Q: The target is cytochrome c from Pseudomonadota: MALGALAAQALSSQAHADPAAGRKLVEEVCQQCHGLDGLALEADAPNLAGQNRSYLARQLWAFRAGERQDPKMSPSAVGLSDQDIIDVAEWYSSIDIAVKSPQ

The starting binder is a nanobody, numbered sequentially along its chain: QVQLVETGGGLVQPGGSLRLSCTASGFTFNYKLKTWYRQAPGKQRELVAVIIGSRGRTNYTDSVRGRFTISRDNTKNMVYLQMNSLKPEDTAVYYCNVGHSESWGQGTQVTVSS

This is the structural model for those sequences.
Amino acid sequence: MALGALAAQALSSQAHADPAAGRKLVEEVCQQCHGLDGLALEADAPNLAGQNRSYLARQLWAFRAGERQDPKMSPSAVGLSDQDIIDVAEWYSSIDIAVKSPQ
Amino acid sequence: QVQLVETGGGLVQPGGSLRLSCTASGFTFNYKLKTWYRQAPGKQRELVAVIIGSRGRTNYTDSVRGRFTISRDNTKNMVYLQMNSLKPEDTAVYYCNVGHSESWGQGTQVTVSS
Repeated sequence: MALGALAAQALSSQAHADPAAGRKLVEEVCQQCHGLDGLALEADAPNLAGQNRSYLARQLWAFRAGERQDPKMSPSAVGLSDQDIIDVAEWYSSIDIAVKSPQ
Repeated sequence: QVQLVETGGGLVQPGGSLRLSCTASGFTFNYKLKTWYRQAPGKQRELVAVIIGSRGRTNYTDSVRGRFTISRDNTKNMVYLQMNSLKPEDTAVYYCNVGHSESWGQGTQVTVSS
């Protein structure tokens, strides 16, 4: 049984985030609503700064697949490749935030 | 304020082709999201095609995939929709949009009938 050889050949490299590509895509298509810094500029857009990378990617995949629908996010997401989603999610999730608790 | 003008619609037989054009004005050249939507009588406006980003990534609703092609010329602020193998169910008013503009053009009527 050649399980070891098949397992070694079946492994593929994971996609990796490209921060420069992520930033460029955010500047082109995301920032008018969510801000380059992830602080939303539109009342109906959420802040994205510092959100978990896997959550952001899952939501973009959901919008692209039609499992989550929104008049603005659905058309924005359907044009994104898997790599685009990874890159954008990395950009926003890597933003450091500081929180001041309300009094 | 964005101004959008759609042209190129008309009457065509099933299996025919049309090329729609969209002229956008009121803002500078960019790689923002560009879309085509359509609205048939009694239906909600639905997404047809998108092109986004500097790499020009495209996607289509399933009913038009393989028959329609979105393209753009960002230097002229133009968006195009090449429609081939047209079917009666493609009959609708077609609208373009750029950057989620709240302003809409009047659209261009596409009618597919024998």

A: Every structure and binding outcome here comes from computation, not measurement.

Q: Which binds more strongly, the starting design or the K32R+L33V+S54N mutant?

A: The starting design is predicted to bind far more strongly. Its Lys32 hydrogen-bonds to target Gln32, Leu33 rests against target Pro75 and Ser76, and Ser54, in CDR2, hydrogen-bonds to target Glu28. The mutant cannot be placed reliably, and no single swap can be blamed.

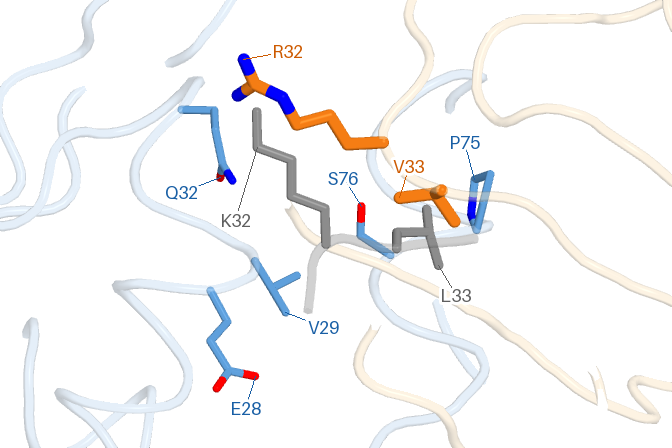
Binder swaps L33V and K32R near target Gln32, Pro75 and Ser76, with old side chains in gray, new ones in orange and target residues in blue. Each close-up shows one of several predicted models, with close polar atoms joined by dashes; the text follows the consensus of the predictions, so the two can differ.

Q: Suppose S54N alone is introduced. What happens to binding?

A: It probably weakens sharply. Ser54 holds target Glu28 through both backbone and side chain, while the asparagine mutant has no dependable binding position. Asparagine can also hydrogen-bond, so polarity alone seems insufficient here.

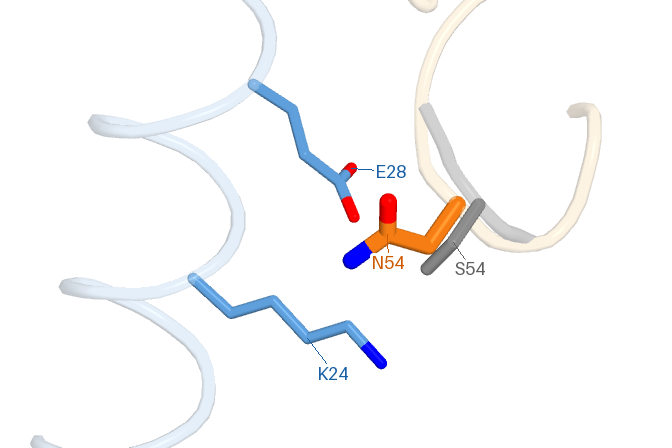
S54N, laid onto the earlier design's pose, beside target Lys24 and Glu28.

Q: Does V50I+R57H+H100Y show enhanced affinity over the running best?

A: No, predicted affinity is greatly diminished. In the starting design, Val50 touches target Pro75 and Val78, Arg57 forms a salt bridge with target Asp84, and His100, in CDR3, lies against target Lys72 and hydrogen-bonds to Ser76. Added bulk or lost charge could matter, but the mutant's placement is too uncertain to tell.

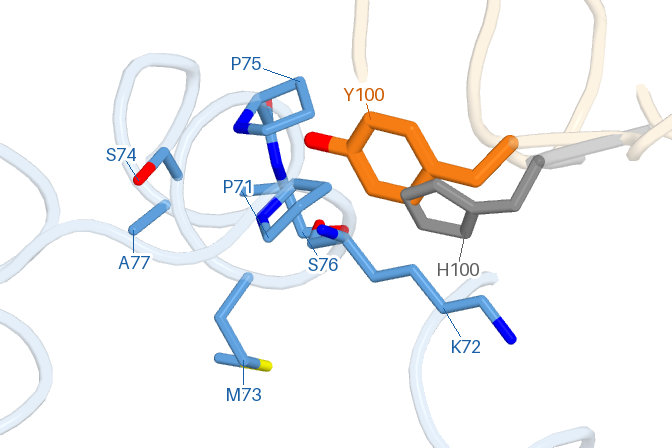
H100Y, laid onto the earlier design's pose, with the target stretch from Pro71 to Ala77.

Q: Would S54Q hurt the binder's grip?

A: Yes, it is expected to weaken binding. As with asparagine, no trustworthy complex emerges. Neither amide appears to replace the short serine hydroxyl in its hydrogen bonding to target Glu28.

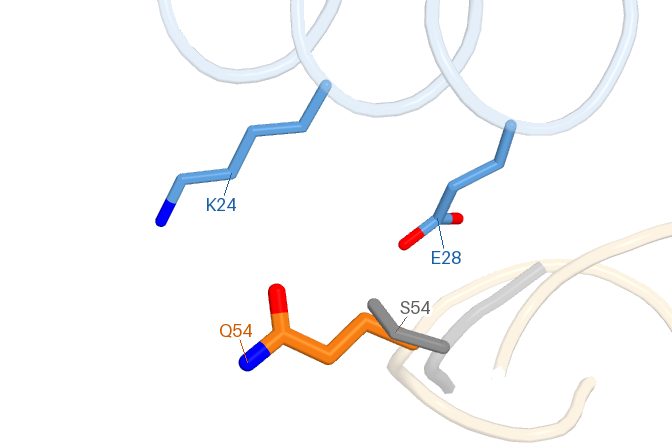
S54Q beside target Lys24 and Glu28.

Q: How does R57N+E102D rank against the running best?

A: The mutant appears stronger in the predictions and becomes the running best. Binder Arg57 lies along target Ser81 and Asp84, pairing with the latter's charge. Asn57 instead hydrogen-bonds to Asp84 and the backbone of target Gly79, so a short amide may fit this loop edge well. Binder position 102 makes no lasting contact with either side chain, though neither swap is tested alone.

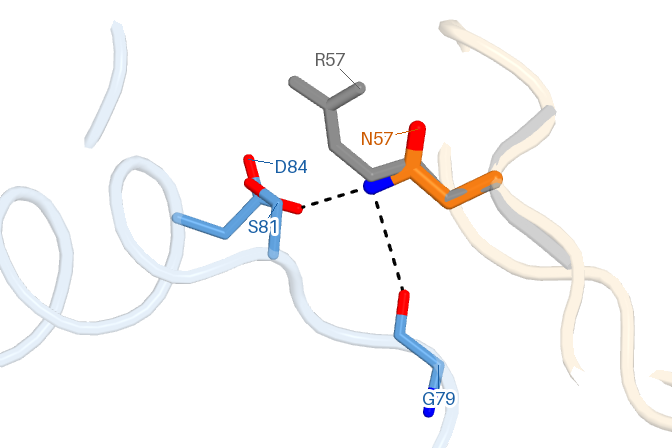
R57N with target Gly79, Ser81 and Asp84.

Q: What happens to binding if V50T+G53E+S54W is added?

A: It likely improves, and all three swaps are carried forward. Trp54 gives up serine's side-chain hydrogen bond to target Glu28 but keeps the backbone one, and its ring covers target Lys24 and Leu25. Burying that helix surface plausibly helps. Glu53 adds a backbone hydrogen bond to Glu28 that glycine lacks, despite bringing like charges together. Thr50 only grazes target Val78, where valine makes firmer contact.

Elsewhere, binder Ile52 gains contact with Glu28, and Asp102 forms a salt bridge with target Lys72 while nearing the acidic Glu42. This mutant alone cannot apportion the credit.

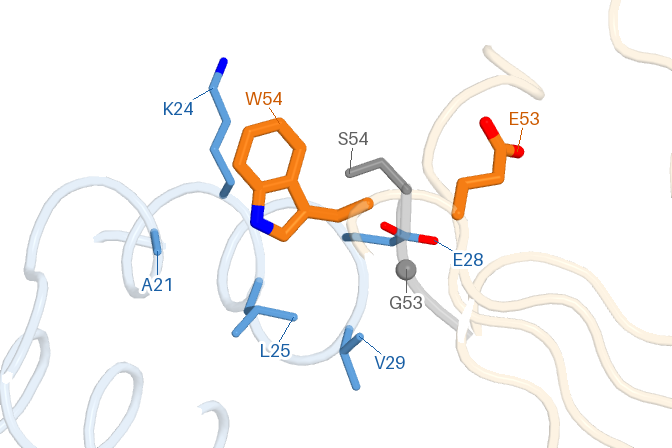
S54W and G53E with target Ala21, Lys24, Leu25, Glu28 and Val29.

Q: Is affinity enhanced by I52L?

A: No, it is computed to be diminished. Binder Ile52 nestles against target Glu28, Val29 and Gly79, whereas leucine keeps only Glu28. Binder Leu33 also loses a backbone hydrogen bond to Glu28, and Glu53 no longer sits close to that residue's charge. The two side chains are isomers, so branching near the backbone seems to be what fits.

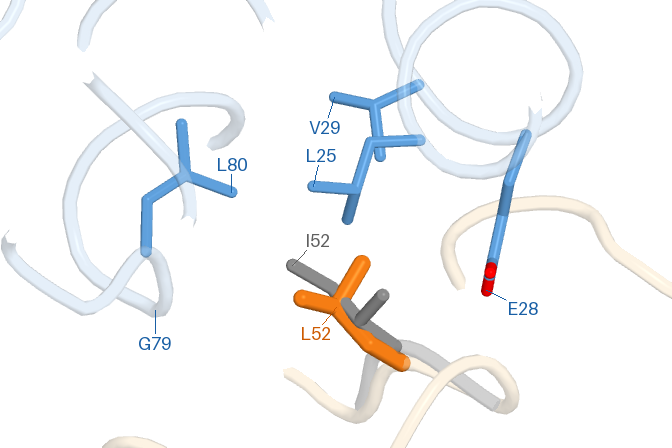
I52L among target Leu25, Glu28, Val29, Gly79 and Leu80.

Q: Would H100L loosen the binder's hold?

A: No, it is predicted to improve it, making this the running best. Binder His100 touches target Lys72 and hydrogen-bonds to Ser76. Leu100 gives up that bond but lies against both Lys72 and Pro75, and its backbone hydrogen-bonds to Lys72. The proline ring and the lysine's hydrocarbon stem plausibly suit a nonpolar partner.

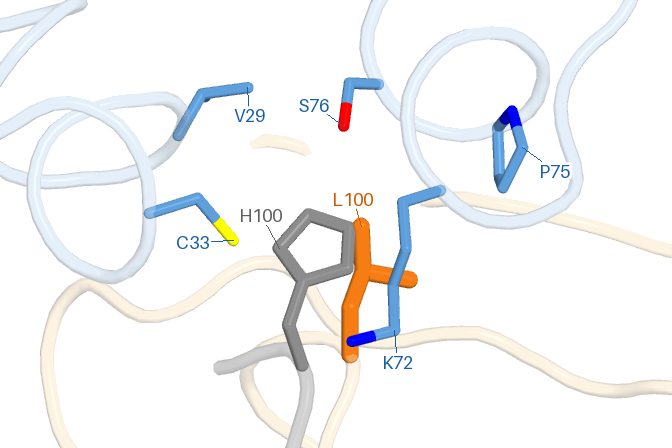
H100L with target Lys72, Pro75 and Ser76.

Q: Which binds more strongly, K32A or the running best?

A: The running best, according to the predictions. Binder Lys32, in CDR1, now lies along target Gln32, while alanine merely brushes Gln32 and Glu28. A methyl group is probably too short to cover that surface.

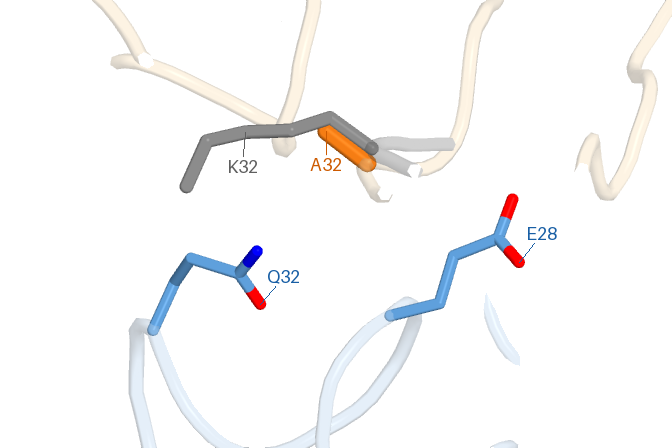
K32A with target Glu28 and Gln32.

Q: Suppose T50I+L100T is introduced. How does binding respond?

A: It probably weakens a great deal. Ile50 sits more firmly on target Val78 and Gly79 than threonine does. Thr100, however, loses leucine's contacts with target Lys72 and Pro75, making a backbone hydrogen bond to target Gln32 instead. Binder Tyr31 also leaves target Glu28. The lost CDR3 contacts are a plausible cause, but the swaps are not separated.

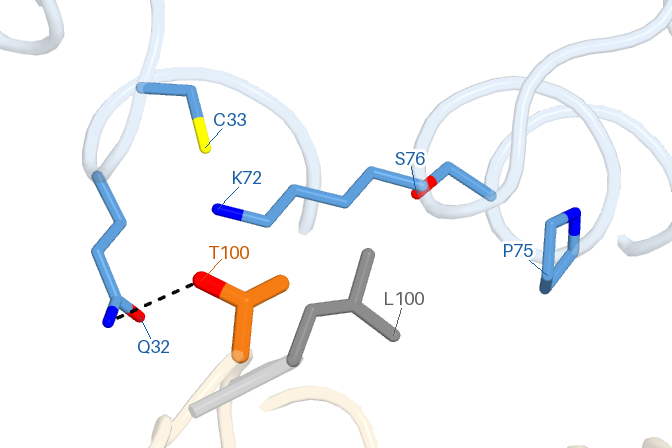
L100T with target Gln32, Lys72, Pro75 and Ser76.

Q: Does K32A+L33G+L100G have higher affinity than the running best?

A: No, modelled affinity is far lower, with no credible placement. The swaps strip away the side chains meeting target Gln32, Lys72 and Pro75, along with Leu33's light contacts. Glycines may also make the binder's loops floppier.

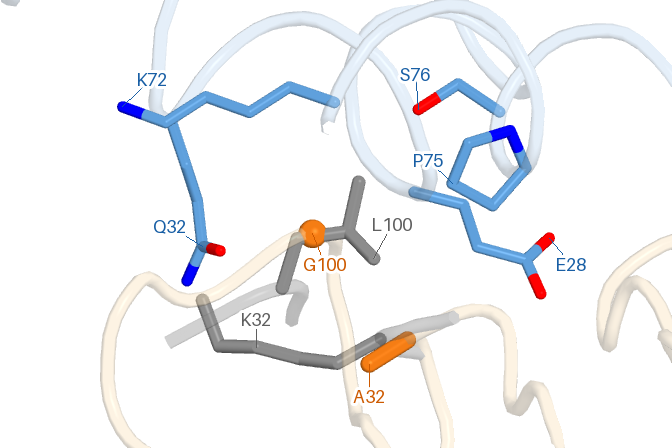
L100G and K32A with target Glu28, Gln32, Lys72 and Pro75.

Q: Would K32Y hurt binding?

A: Yes, it is expected to weaken it severely. Binder Lys32 rests on target Gln32, but the tyrosine mutant finds no convincing position. Since alanine also fares worse, the site may need lysine's slender, flexible reach or its positive charge.

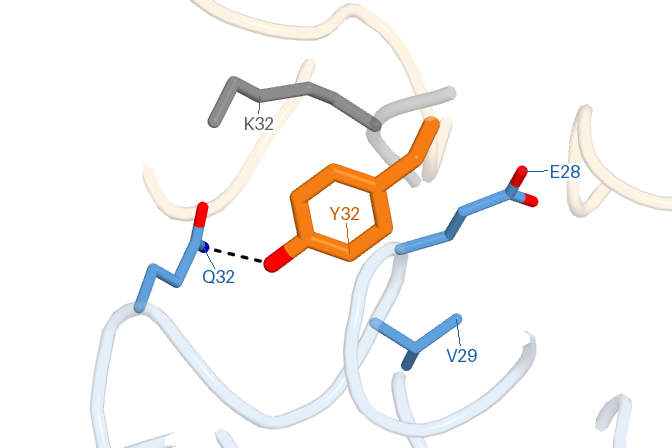
K32Y with target Glu28, Val29 and Gln32.

Q: How does L33R+N59W+L100Y compare with the running best?

A: The running best is predicted to bind much more strongly. The mutant sits differently on the target. Arg33 replaces leucine's light contacts with hydrogen bonds to target Ser76 and the Val29 backbone, and Trp59 extends asparagine's contact with target Val78 to Pro75. Binder Thr50 and Trp54 gain contacts too.

But Tyr100 only skims target Lys72 and Gln32, giving up leucine's hold, and binder Tyr31, Leu47 and Ile52 lose target Glu28, Pro75 and Val29, respectively. The new contacts apparently fail to make up for the original fit.

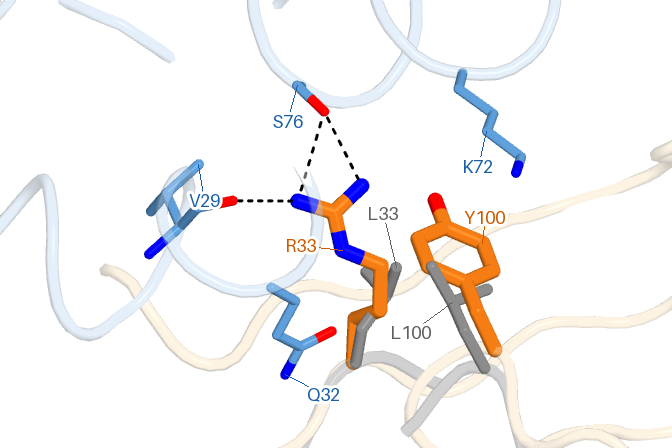
L100Y and L33R, with the old binder laid onto the new pose, near target Val29, Gln32, Lys72 and Ser76.

Q: What would Y31G+G99N do to binding?

A: It would probably weaken it. Binder Tyr31 leans on target Glu28, which glycine hardly reaches. In CDR3, Asn99 turns a faint contact with target Gln32 into a snug, hydrogen-bonded one. Losing the ring may outweigh that gain, though neither swap is isolated.

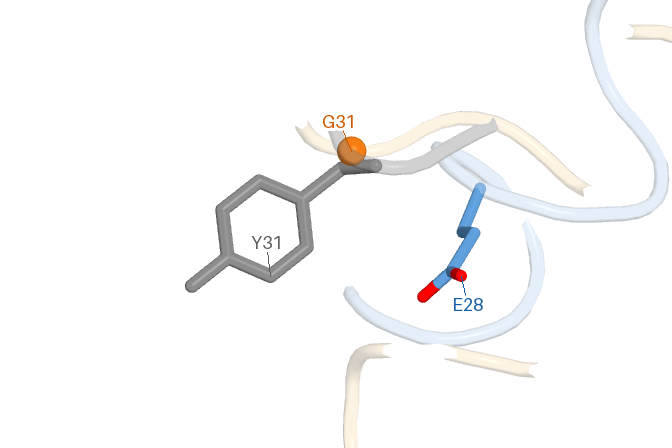
Y31G beside target Glu28.

Q: Does T50R+I52L+N57R enhance affinity?

A: No, predicted affinity falls steeply. Arg50 presses more closely than threonine on target Val78 and Gly79, and binder Asn59 gains Gly79. Leu52 keeps target Val29 and adds Glu28, but loses Gly79 and Leu80. Arg57 trades asparagine's hydrogen bonds for a salt bridge with target Asp84, while binder Arg55 loses its bridges to Asp84 and Asp87, and Tyr31 leaves Glu28. The arginines may compete for one acidic patch, and I52L is already unfavorable alone.

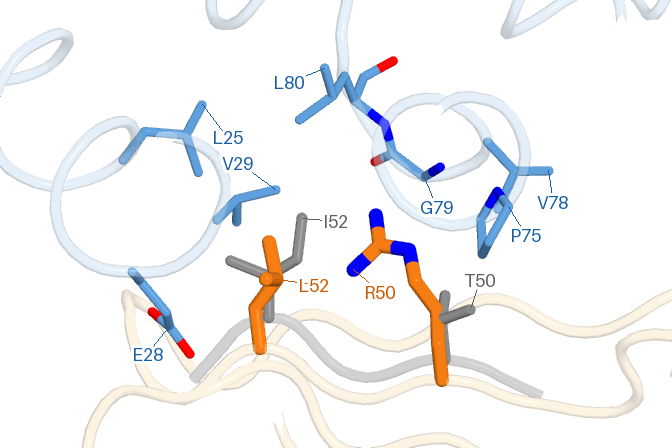
I52L and T50R with target Val29, Val78, Gly79 and Leu80.

Q: Would R55Y+N59M harm the grip on the target?

A: Yes, it is computed to weaken greatly, and the complex cannot be modelled with confidence. Binder Arg55 forms salt bridges with target Asp84 and Asp87, which neutral tyrosine cannot do. That is a likely cause, but replacing Asn59, which touches target Val78, may contribute.

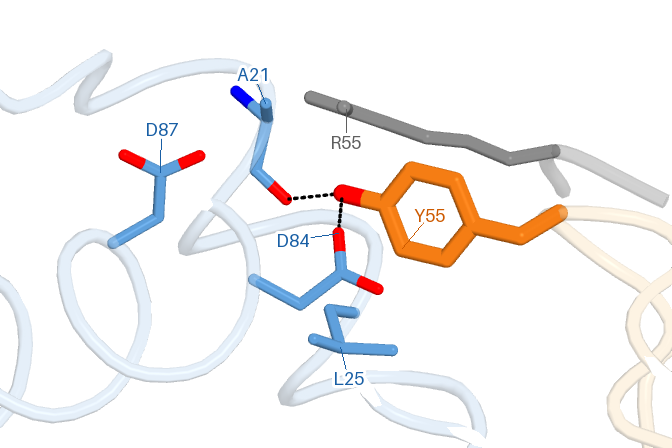
R55Y with target Ala21, Leu25, Asp84 and Asp87.

Q: Rank W54S against the running best: which binds more strongly?

A: The running best, by a wide predicted margin. Serine offers target Glu28 a side-chain hydrogen bond, but loses the backbone one and tryptophan's coverage of target Ala21, Lys24 and Leu25. Binder Glu53 also loses its bond to Glu28, and Ile52 leaves target Gly79. In CDR1, Tyr31 moves from Glu28 to target Gln32 as Lys32 picks up Glu28. This isolates tryptophan's value in the present background, where it seems to seat the surrounding loop.

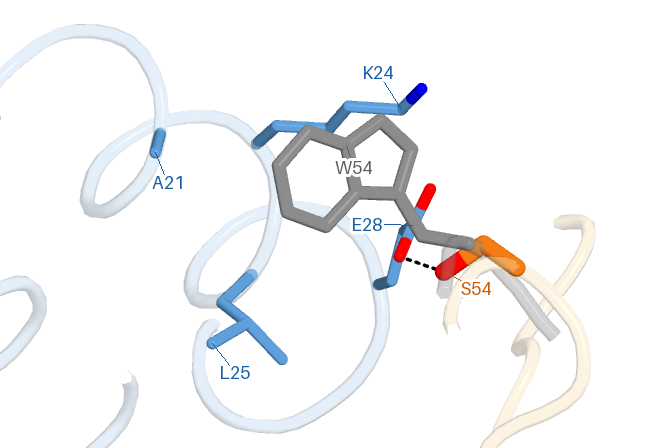
W54S with target Ala21, Lys24, Leu25 and Glu28.

Q: Which design is best overall?

A: The one carrying V50T+G53E+S54W+R57N+H100L+E102D, predicted to bind far better than the start, with a confidently modelled interface.

Its sequence is: QVQLVETGGGLVQPGGSLRLSCTASGFTFNYKLKTWYRQAPGKQRELVATIIEWRGNTNYTDSVRGRFTISRDNTKNMVYLQMNSLKPEDTAVYYCNVGLSDSWGQGTQVTVSS

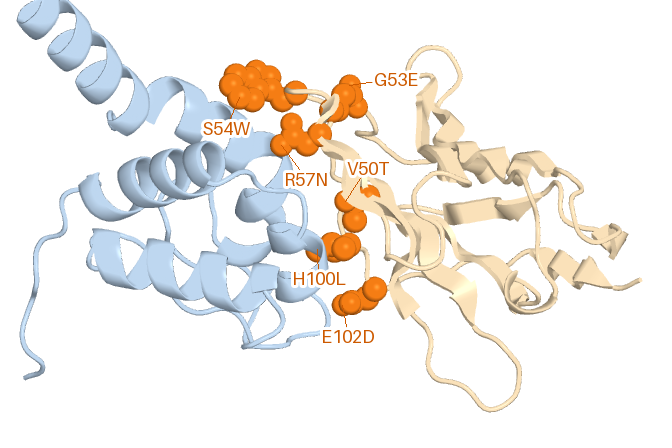
The whole final complex, with the target in pale blue, the binder in pale orange and side chains that differ from the start as orange spheres.

Q: What does this target want from a binder?

A: The predictions favor a closely fitted CDR2. Binder Trp54 covers the target helix at Ala21, Lys24 and Leu25, while the backbone at 53 and 54 hydrogen-bonds to target Glu28. Position 52 favors isoleucine against target Val29, Gly79 and Leu80. The target's Asp84 and Asp87 pair with a positive side chain, Arg55, and a short amide at 57 links Asp84 to the Gly79 backbone.

In CDR3, the predictions favor nonpolar leucine at 100 against target Lys72 and Pro75, with Asp102 pairing with Lys72. Binder Leu47 and Asn59 touch target Pro75 and Val78, respectively. In CDR1, Tyr31 and the long, flexible Lys32 cover target Glu28 and Gln32.

The clearest things to avoid are amides at 54 or a return to serine there, leucine at 52, and alanine or tyrosine at 32. Combinations that remove Tyr31, Arg55 or Leu100, or enlarge position 50, also fare poorly, though individual blame is uncertain. New contacts that come at the cost of these established ones tend to lower predicted binding.